# Designing a minibinder for the protease Prp

The target is the ribosomal processing cysteine protease Prp from Bacillota.

Target sequence: MISVAITKRNNQYYSILFDGHAGYDDAGYDIVCSAVSVLVLNTINSIEKFTDDAMTTEFVEEDGHIFTTFPESLSEKSQVLLDAMLLGLEEIQKQYGDEYISLLYKEV

Starting binder: SRSDRIRVALLRFALEEAEENGGGNREDVRELTRDAIKFLMETDDEEVIIEAEDIISRLFKLLR

A model of the two together, with the target as the first chain:
């Protein structure tokens, strides 16, 4: 199962944690993992390319982990990009079901 | 919950031991990182979430 946790602090995006450790041989997991990875990475890259917002991203490639944090407030552009990412992730979850992808929203 | 607070304290203790030992054993740190990520996914305790995210960030830095 692929997992994505999104944390908001004080009603603002704070972190994205992607756990893509599929370890499974099901072709459906490979497709979902690729789709989720592209959405998350494209969003991170878009924020870096199109905004000056502070952002830190850490990877552990051998375990398929991505951890991105936004230590400061985000521009409207970044908020729209992150909203678009969540829209796409929710569509993937709707299409493939909870056995393939878990979306977790945390507010602090 | 008290259980979540105990678990996050154990994760922090293990992280701090790894940091004091020059980053520790890489495979042990990878396993600790997987455990911390799974714990973050499971907990709804706000203070625990904040602490778990700090722990995870520091674990990733050890694995750079």
């Amino acid at each position: 199962m692929i997992s994505v946790a999104i944390t908001k602090r004080n009603n603002q995006y704070y972190s994205i944690l992607f756990d893509g450790h599929a370890g499974y041989d099901d072709a459906g997991y490979d497709i979902v993992c690729s789709a989720v990875s592209v959405l998350v990475l494209n969003t991170i890259n878009s924020i870096e390319k199109f905004t000056d917002d502070a952002m830190t991203t850490e990877f552990v490639e051998e375990d398929g982990h991505i951890f991105t944090t936004f230590p400061e407030s985000l521009s409207e552009k970044s908020q729209v990009l992150l909203d678009a990412m969540l829209l796409g992730l929710e569509e993937i979850q709707k299409q493939y079901g909870d056995e393939y992808i878990s979306l977790l929203y945390k507010e602090v | 919950s008290r259980s979540d607070r105990i678990r996050v304290a154990l994760l922090r203790f293990a992280l701090e031991e790894a940091e004091e030992n020059g980053g520790g054993n890489r495979e042990d740190v990878r396993e600790l990182t997987r455990d911390a990520i799974k714990f973050l996914m499971e907990t709804d305790d706000e203070e625990v979430i904040i602490e778990a995210e700090d722990i995870i960030s520091r674990l990733f830095k050890l694995l750079r």

Every structure here is computed, and every statement about binding is inferred from those models rather than measured.

## Helices 2 and 3 against the target

What does Glu53Lys, in the binder's helix 3, do to the starting design? The predicted effect is strongly negative. Glu53 hydrogen-bonds to target Thr7 and Ser15, forms a salt bridge with target Arg9, and rests against target Tyr14 and Phe67. With lysine, the binder cannot be placed reliably. Reversing the charge probably removes a hydrogen-bond acceptor and repels the arginine. The starting design remains the incumbent, the best so far and the basis for the next round.

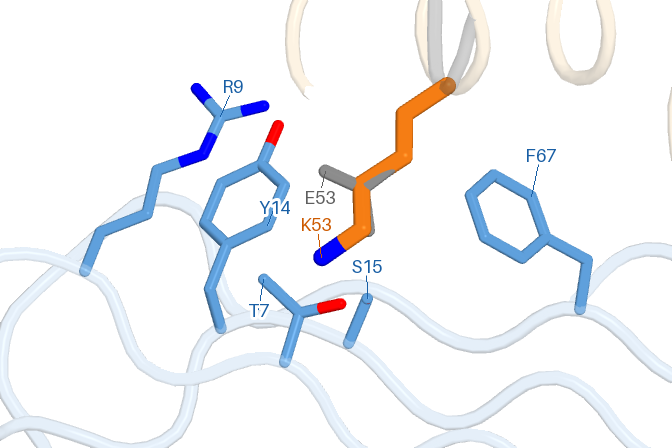
Glu53Lys laid onto the earlier pose, with the old side chain gray, the new one orange, and target Thr7, Arg9, Tyr14, Ser15 and Phe67 blue. These views use one predicted model apiece and draw its polar contacts as dashes; the discussion ignores those that don't recur across predictions.

How does Leu40Trp fare in helix 2? It comes out far behind in the prediction. Leu40 lies against target Lys106 and shares a backbone hydrogen bond with it, whereas the variant has no dependable docking position. Both side chains are hydrophobic, so the likely trouble is fitting a broad indole ring where the chains approach so closely.

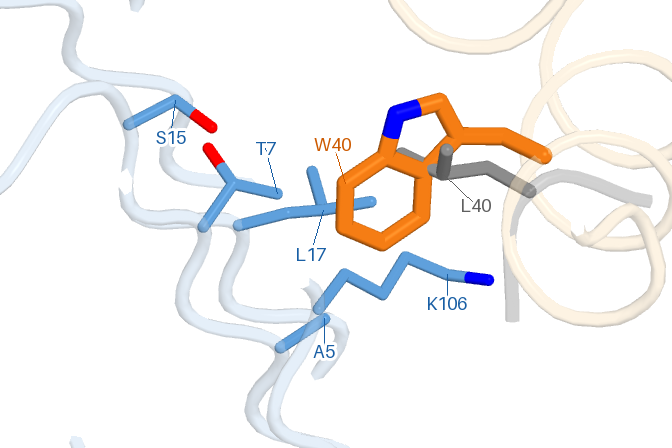
Leu40Trp with target Ala5, Thr7, Ser15, Leu17 and Lys106.

What follows from Phe60Trp, an exchange of aromatic rings in helix 3? The modelled interaction gets much weaker. Phe60 sits among target Glu58, Phe59, Val60, His65 and Phe67, and with tryptophan the arrangement of the complex becomes uncertain. This largely nonpolar patch may have too little room for a larger rigid ring.

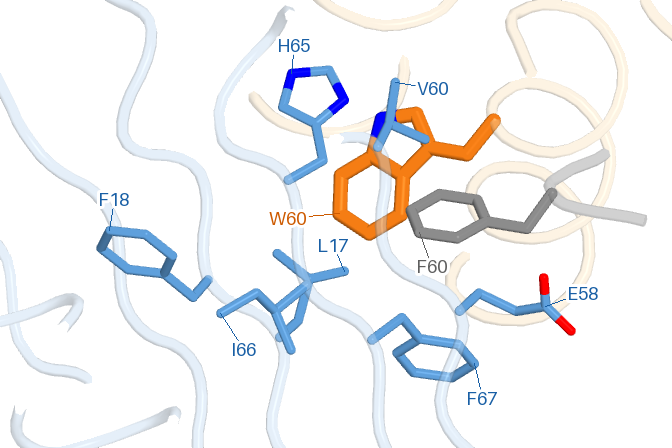
Phe60Trp among target residues including Leu17, Glu58, Val60, His65 and Phe67.

Where does Arg26Asn, early in helix 2, leave the design? It is a poorer predicted binder. Arg26 forms a salt bridge with target Glu62, while the shorter, neutral asparagine keeps no lasting contact. Binder Arg30 picks up a salt bridge to the same glutamate, but this apparently does not make up for the loss.

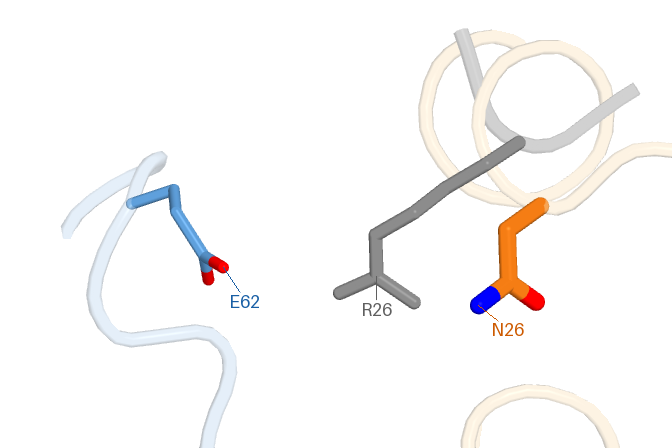
Arg26Asn with target Glu62.

What happens with Ile37Lys, farther along helix 2? This substitution has a large negative predicted effect. Ile37 nestles against target Leu17 and His65, and the lysine variant finds no convincing placement. A plausible reason is that a charged group must give up water to occupy a spot suited to a branched hydrocarbon.

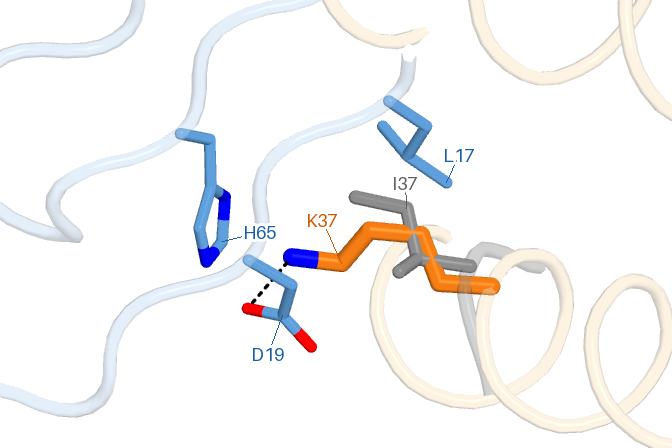
Ile37Lys with target Leu17, Asp19 and His65.

How does the end of helix 3 respond to Leu63Pro? The modelled interaction gets weaker. Leu63 touches target Val60, and proline makes no consistent contact. Elsewhere, binder Ser57 leaves target Phe67, and binder Arg26 and Arg64 lose their salt bridges to target Glu62 and Glu58, although other contacts appear along helix 2. Proline lacks the backbone hydrogen that helices rely on, so it may distort this end.

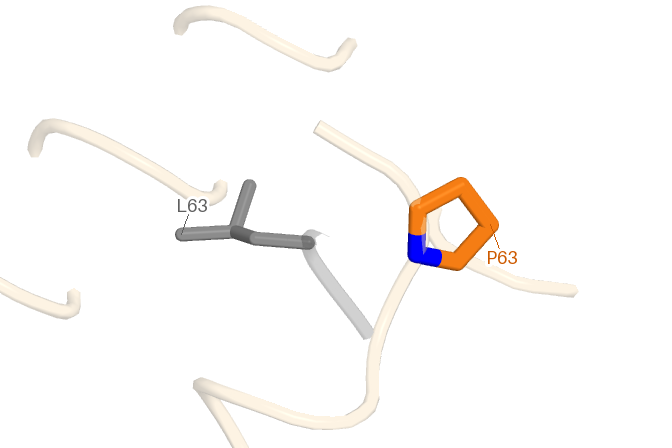
Leu63Pro, with the old binder laid onto the new pose and no target residue near enough to draw.

What about an uncharged residue at binder position 53, as in Glu53Met? The variant is a much poorer predicted binder. Methionine keeps the contact with target Phe67 but gives up those with target Thr7, Ser15, Arg9 and Tyr14. Taken with the lysine result, this suggests that a long side chain is not enough and that the carboxylate's polar interactions matter.

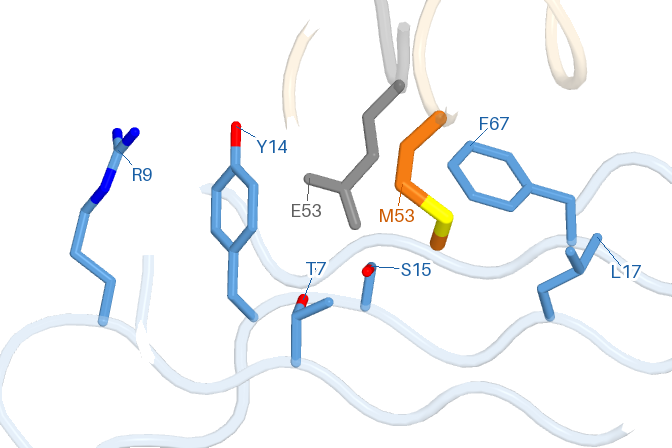
Glu53Met with target Thr7, Arg9, Tyr14, Ser15, Leu17 and Phe67.

What comes of Ile50Asn, a turn earlier in helix 3? In the prediction it falls far behind the incumbent. Ile50 leans on target Arg9 and Val108, while asparagine leaves the binder's position unresolved. A small polar amide is probably a poor replacement for the nonpolar surface that isoleucine offers.

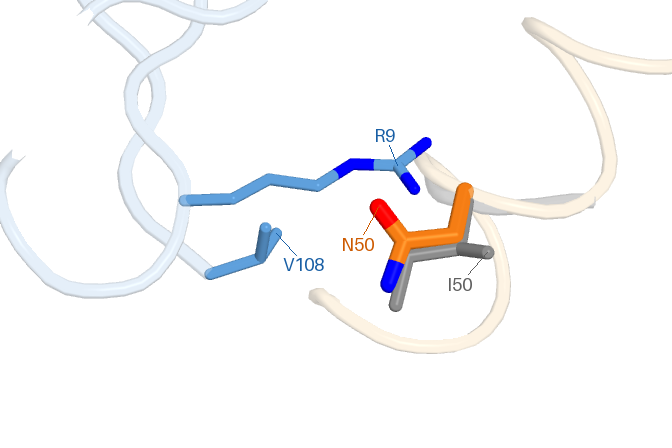
Ile50Asn laid onto the earlier pose, with target Arg9 and Val108.

## Around target Lys106

How does Thr43Tyr play out in the loop between helices 2 and 3? The predicted effect is negative. Either residue makes a backbone hydrogen bond to target Lys106. Around that lysine, binder Asp44 gains a salt bridge and binder Leu40 loses its packing. The bulky ring may disturb the local fit by more than the new charge pair repays.

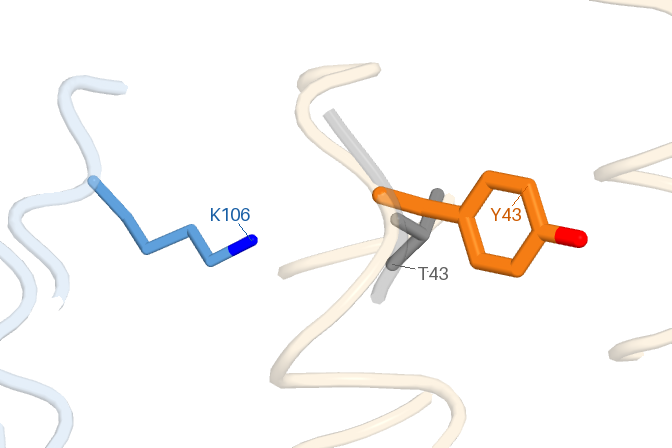
Thr43Tyr with target Lys106.

What is the effect of Ile49Thr in helix 3? The design comes out behind in the prediction. Threonine still meets target Lys106 and Val108, as isoleucine does, but binder Met41 loses its backbone hydrogen bond to that lysine. A smaller, more polar residue can keep the same neighbours while presumably covering them less well.

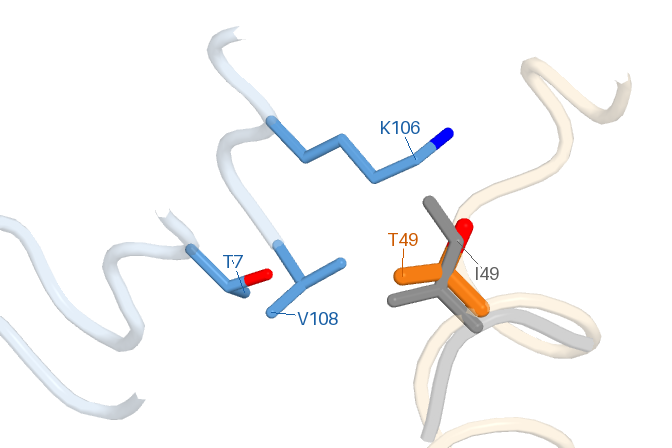
Ile49Thr with target Thr7, Lys106 and Val108.

## The borders of the site

What does Arg30Pro do within helix 2? It makes a far poorer predicted binder. Arg30 lies along target Glu62 and pairs its charge with target Asp63; with proline, no trustworthy complex emerges. The substitution removes a positive charge and probably bends the helix, and this round cannot separate the two.

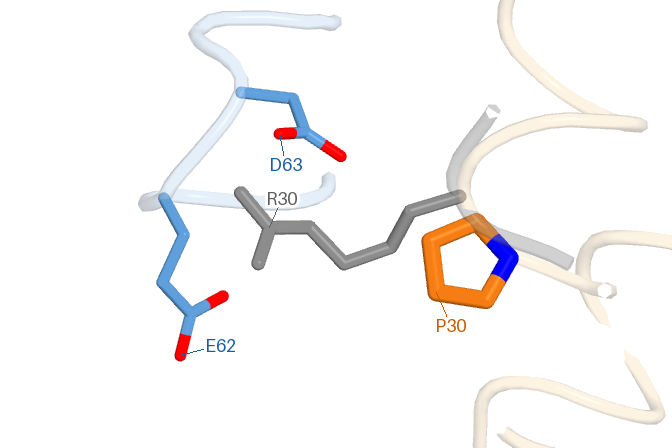
Arg30Pro with target Glu62 and Asp63.

How does Ile50Leu, in helix 3, compare with the incumbent? It comes out ahead in the prediction and is carried forward. Leucine keeps target Val108 and contacts target Tyr14 in place of Arg9. Binder Ile56 and Phe60 now reach target Leu17, and binder Lys61 meets target Glu58. Meanwhile, binder Glu53 loses its contacts with target Arg9 and Tyr14, and binder Arg34 its salt bridge to target Asp63. Unlike asparagine, leucine keeps the position hydrophobic, and its different branching may seat the helix better.

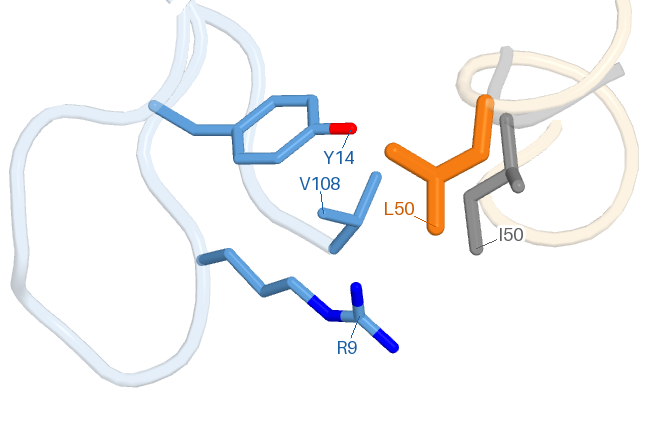
Ile50Leu with target Arg9, Tyr14 and Val108.

## The patch beside target Asp19

With Leu50 in place, what does Met41Arg bring to the end of helix 2? The modelled interaction becomes weaker. Met41 spreads across target Ser3, Ala5, Leu17 and Leu104. Arginine retains only Leu104 from that patch and adds a salt bridge to target Asp19, which seems too little to offset the lost packing.

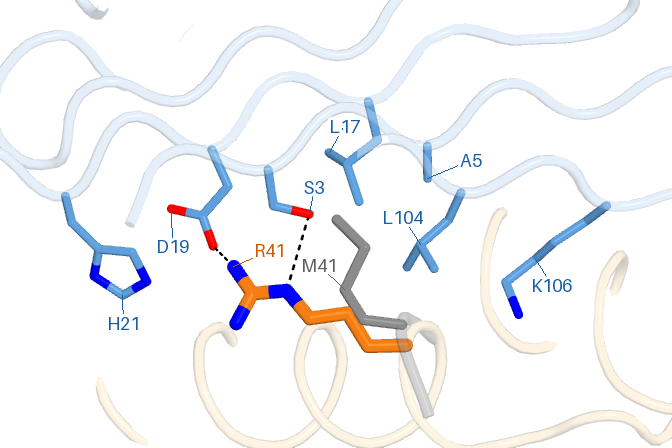
Met41Arg with target residues including Ser3, Ala5, Leu17, Asp19 and Leu104.

And Met41Lys at the same position? The predicted effect is roughly neutral, so the incumbent keeps methionine. Lysine also pairs with target Asp19 and touches target Leu104, but adds a hydrogen bond to target Ser3 and a backbone hydrogen bond to target Lys106. Binder Arg34 regains its salt bridge, while binder Ile56 and Phe60 leave target Leu17. Being slimmer than arginine, lysine may fit well enough for polar gains to balance nonpolar losses.

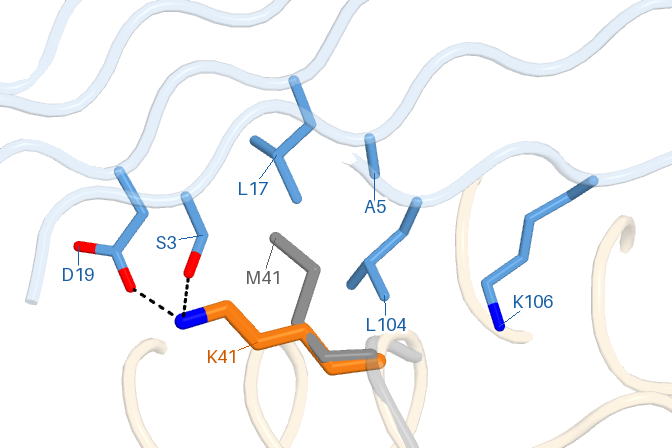
Met41Lys with target Ser3, Ala5, Leu17, Asp19, Leu104 and Lys106.

## Helix 1 and the face of helix 3

What changes with Leu10Glu in helix 1? The predicted effect is positive, and this variant becomes the incumbent. Neither residue is in sustained contact with the target, so the contacts do not explain the gain.

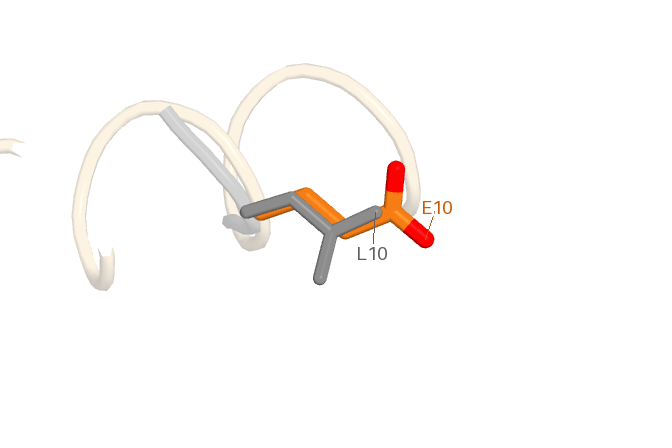
Leu10Glu, with no target residue close enough to draw.

How does Phe60Met fare in helix 3 of the design carrying Leu10Glu + Ile50Leu? The modelled interaction gets stronger, and the substitution is kept. On the target, methionine retains Glu58, Val60, His65 and Phe67, gives up Leu17 and Ile66, and gains Phe59. Binder Leu40 takes over from binder Ile56 against target Leu17, while binder Arg30 and Arg34 gain contacts with target Glu62 and Asp63, respectively. Given the tryptophan result, a flexible hydrophobic chain may suit this patch better than a rigid ring.

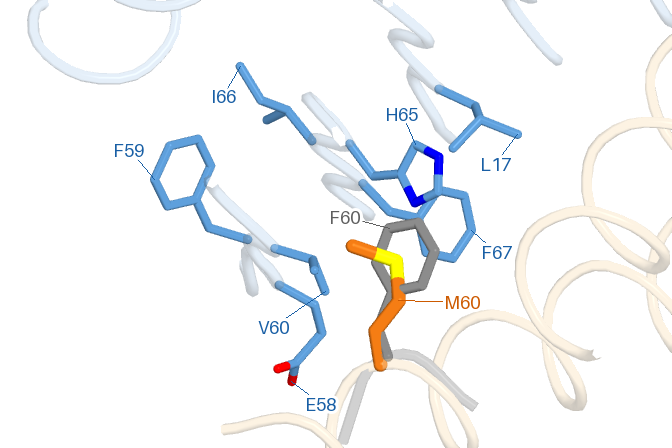
Phe60Met with target Leu17, Glu58, Phe59, Val60, His65, Ile66 and Phe67.

## The interface as a whole

The best design overall carries Leu10Glu + Ile50Leu + Phe60Met. It is a far better predicted binder than the start, and its interface is modelled with confidence.

Final binder: SRSDRIRVAELRFALEEAEENGGGNREDVRELTRDAIKFLMETDDEEVILEAEDIISRLMKLLR

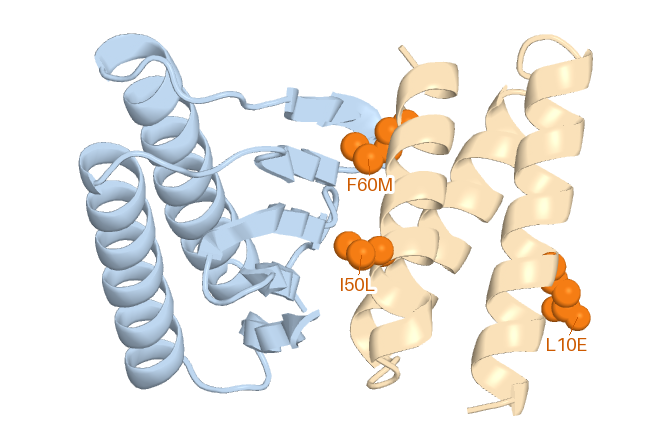
The final complex, with the target pale blue, the binder pale orange and the side chains that differ from the start as orange spheres.

The predictions favor a binder that lays moderately sized hydrophobic side chains across the target's strands. On binder helix 2, Ile37, Leu40 and Met41 gather around target Leu17, and binder positions 40, 41 and 43 make backbone hydrogen bonds to target Lys106. Lysine is an about equal alternative at 41. On binder helix 3, Ile49 and Leu50 cover target Val108, while binder Met60 and Leu63 cover target Val60. Shape counts, with leucine preferred at 50 and methionine at 60.

Among polar residues, the models favor glutamate at binder position 53, whose hydrogen bonds to target Thr7 and Ser15 persist even after its salt bridge is gone. Binder Arg26, Arg30 and Arg34 complement target Glu62 and Asp63, and binder Arg64 pairs with target Glu58, although positions 34 and 64 are untested. Away from the interface, glutamate is preferred to leucine at binder position 10.

In the binder, the predictions argue against tryptophan at 40 or 60, tyrosine at 43, proline at 30 or 63, and the loss of the charge at 26 or 53. They also disfavor lysine at 37, arginine at 41, threonine at 49 and asparagine at 50, each of which puts a polar group on the hydrophobic face.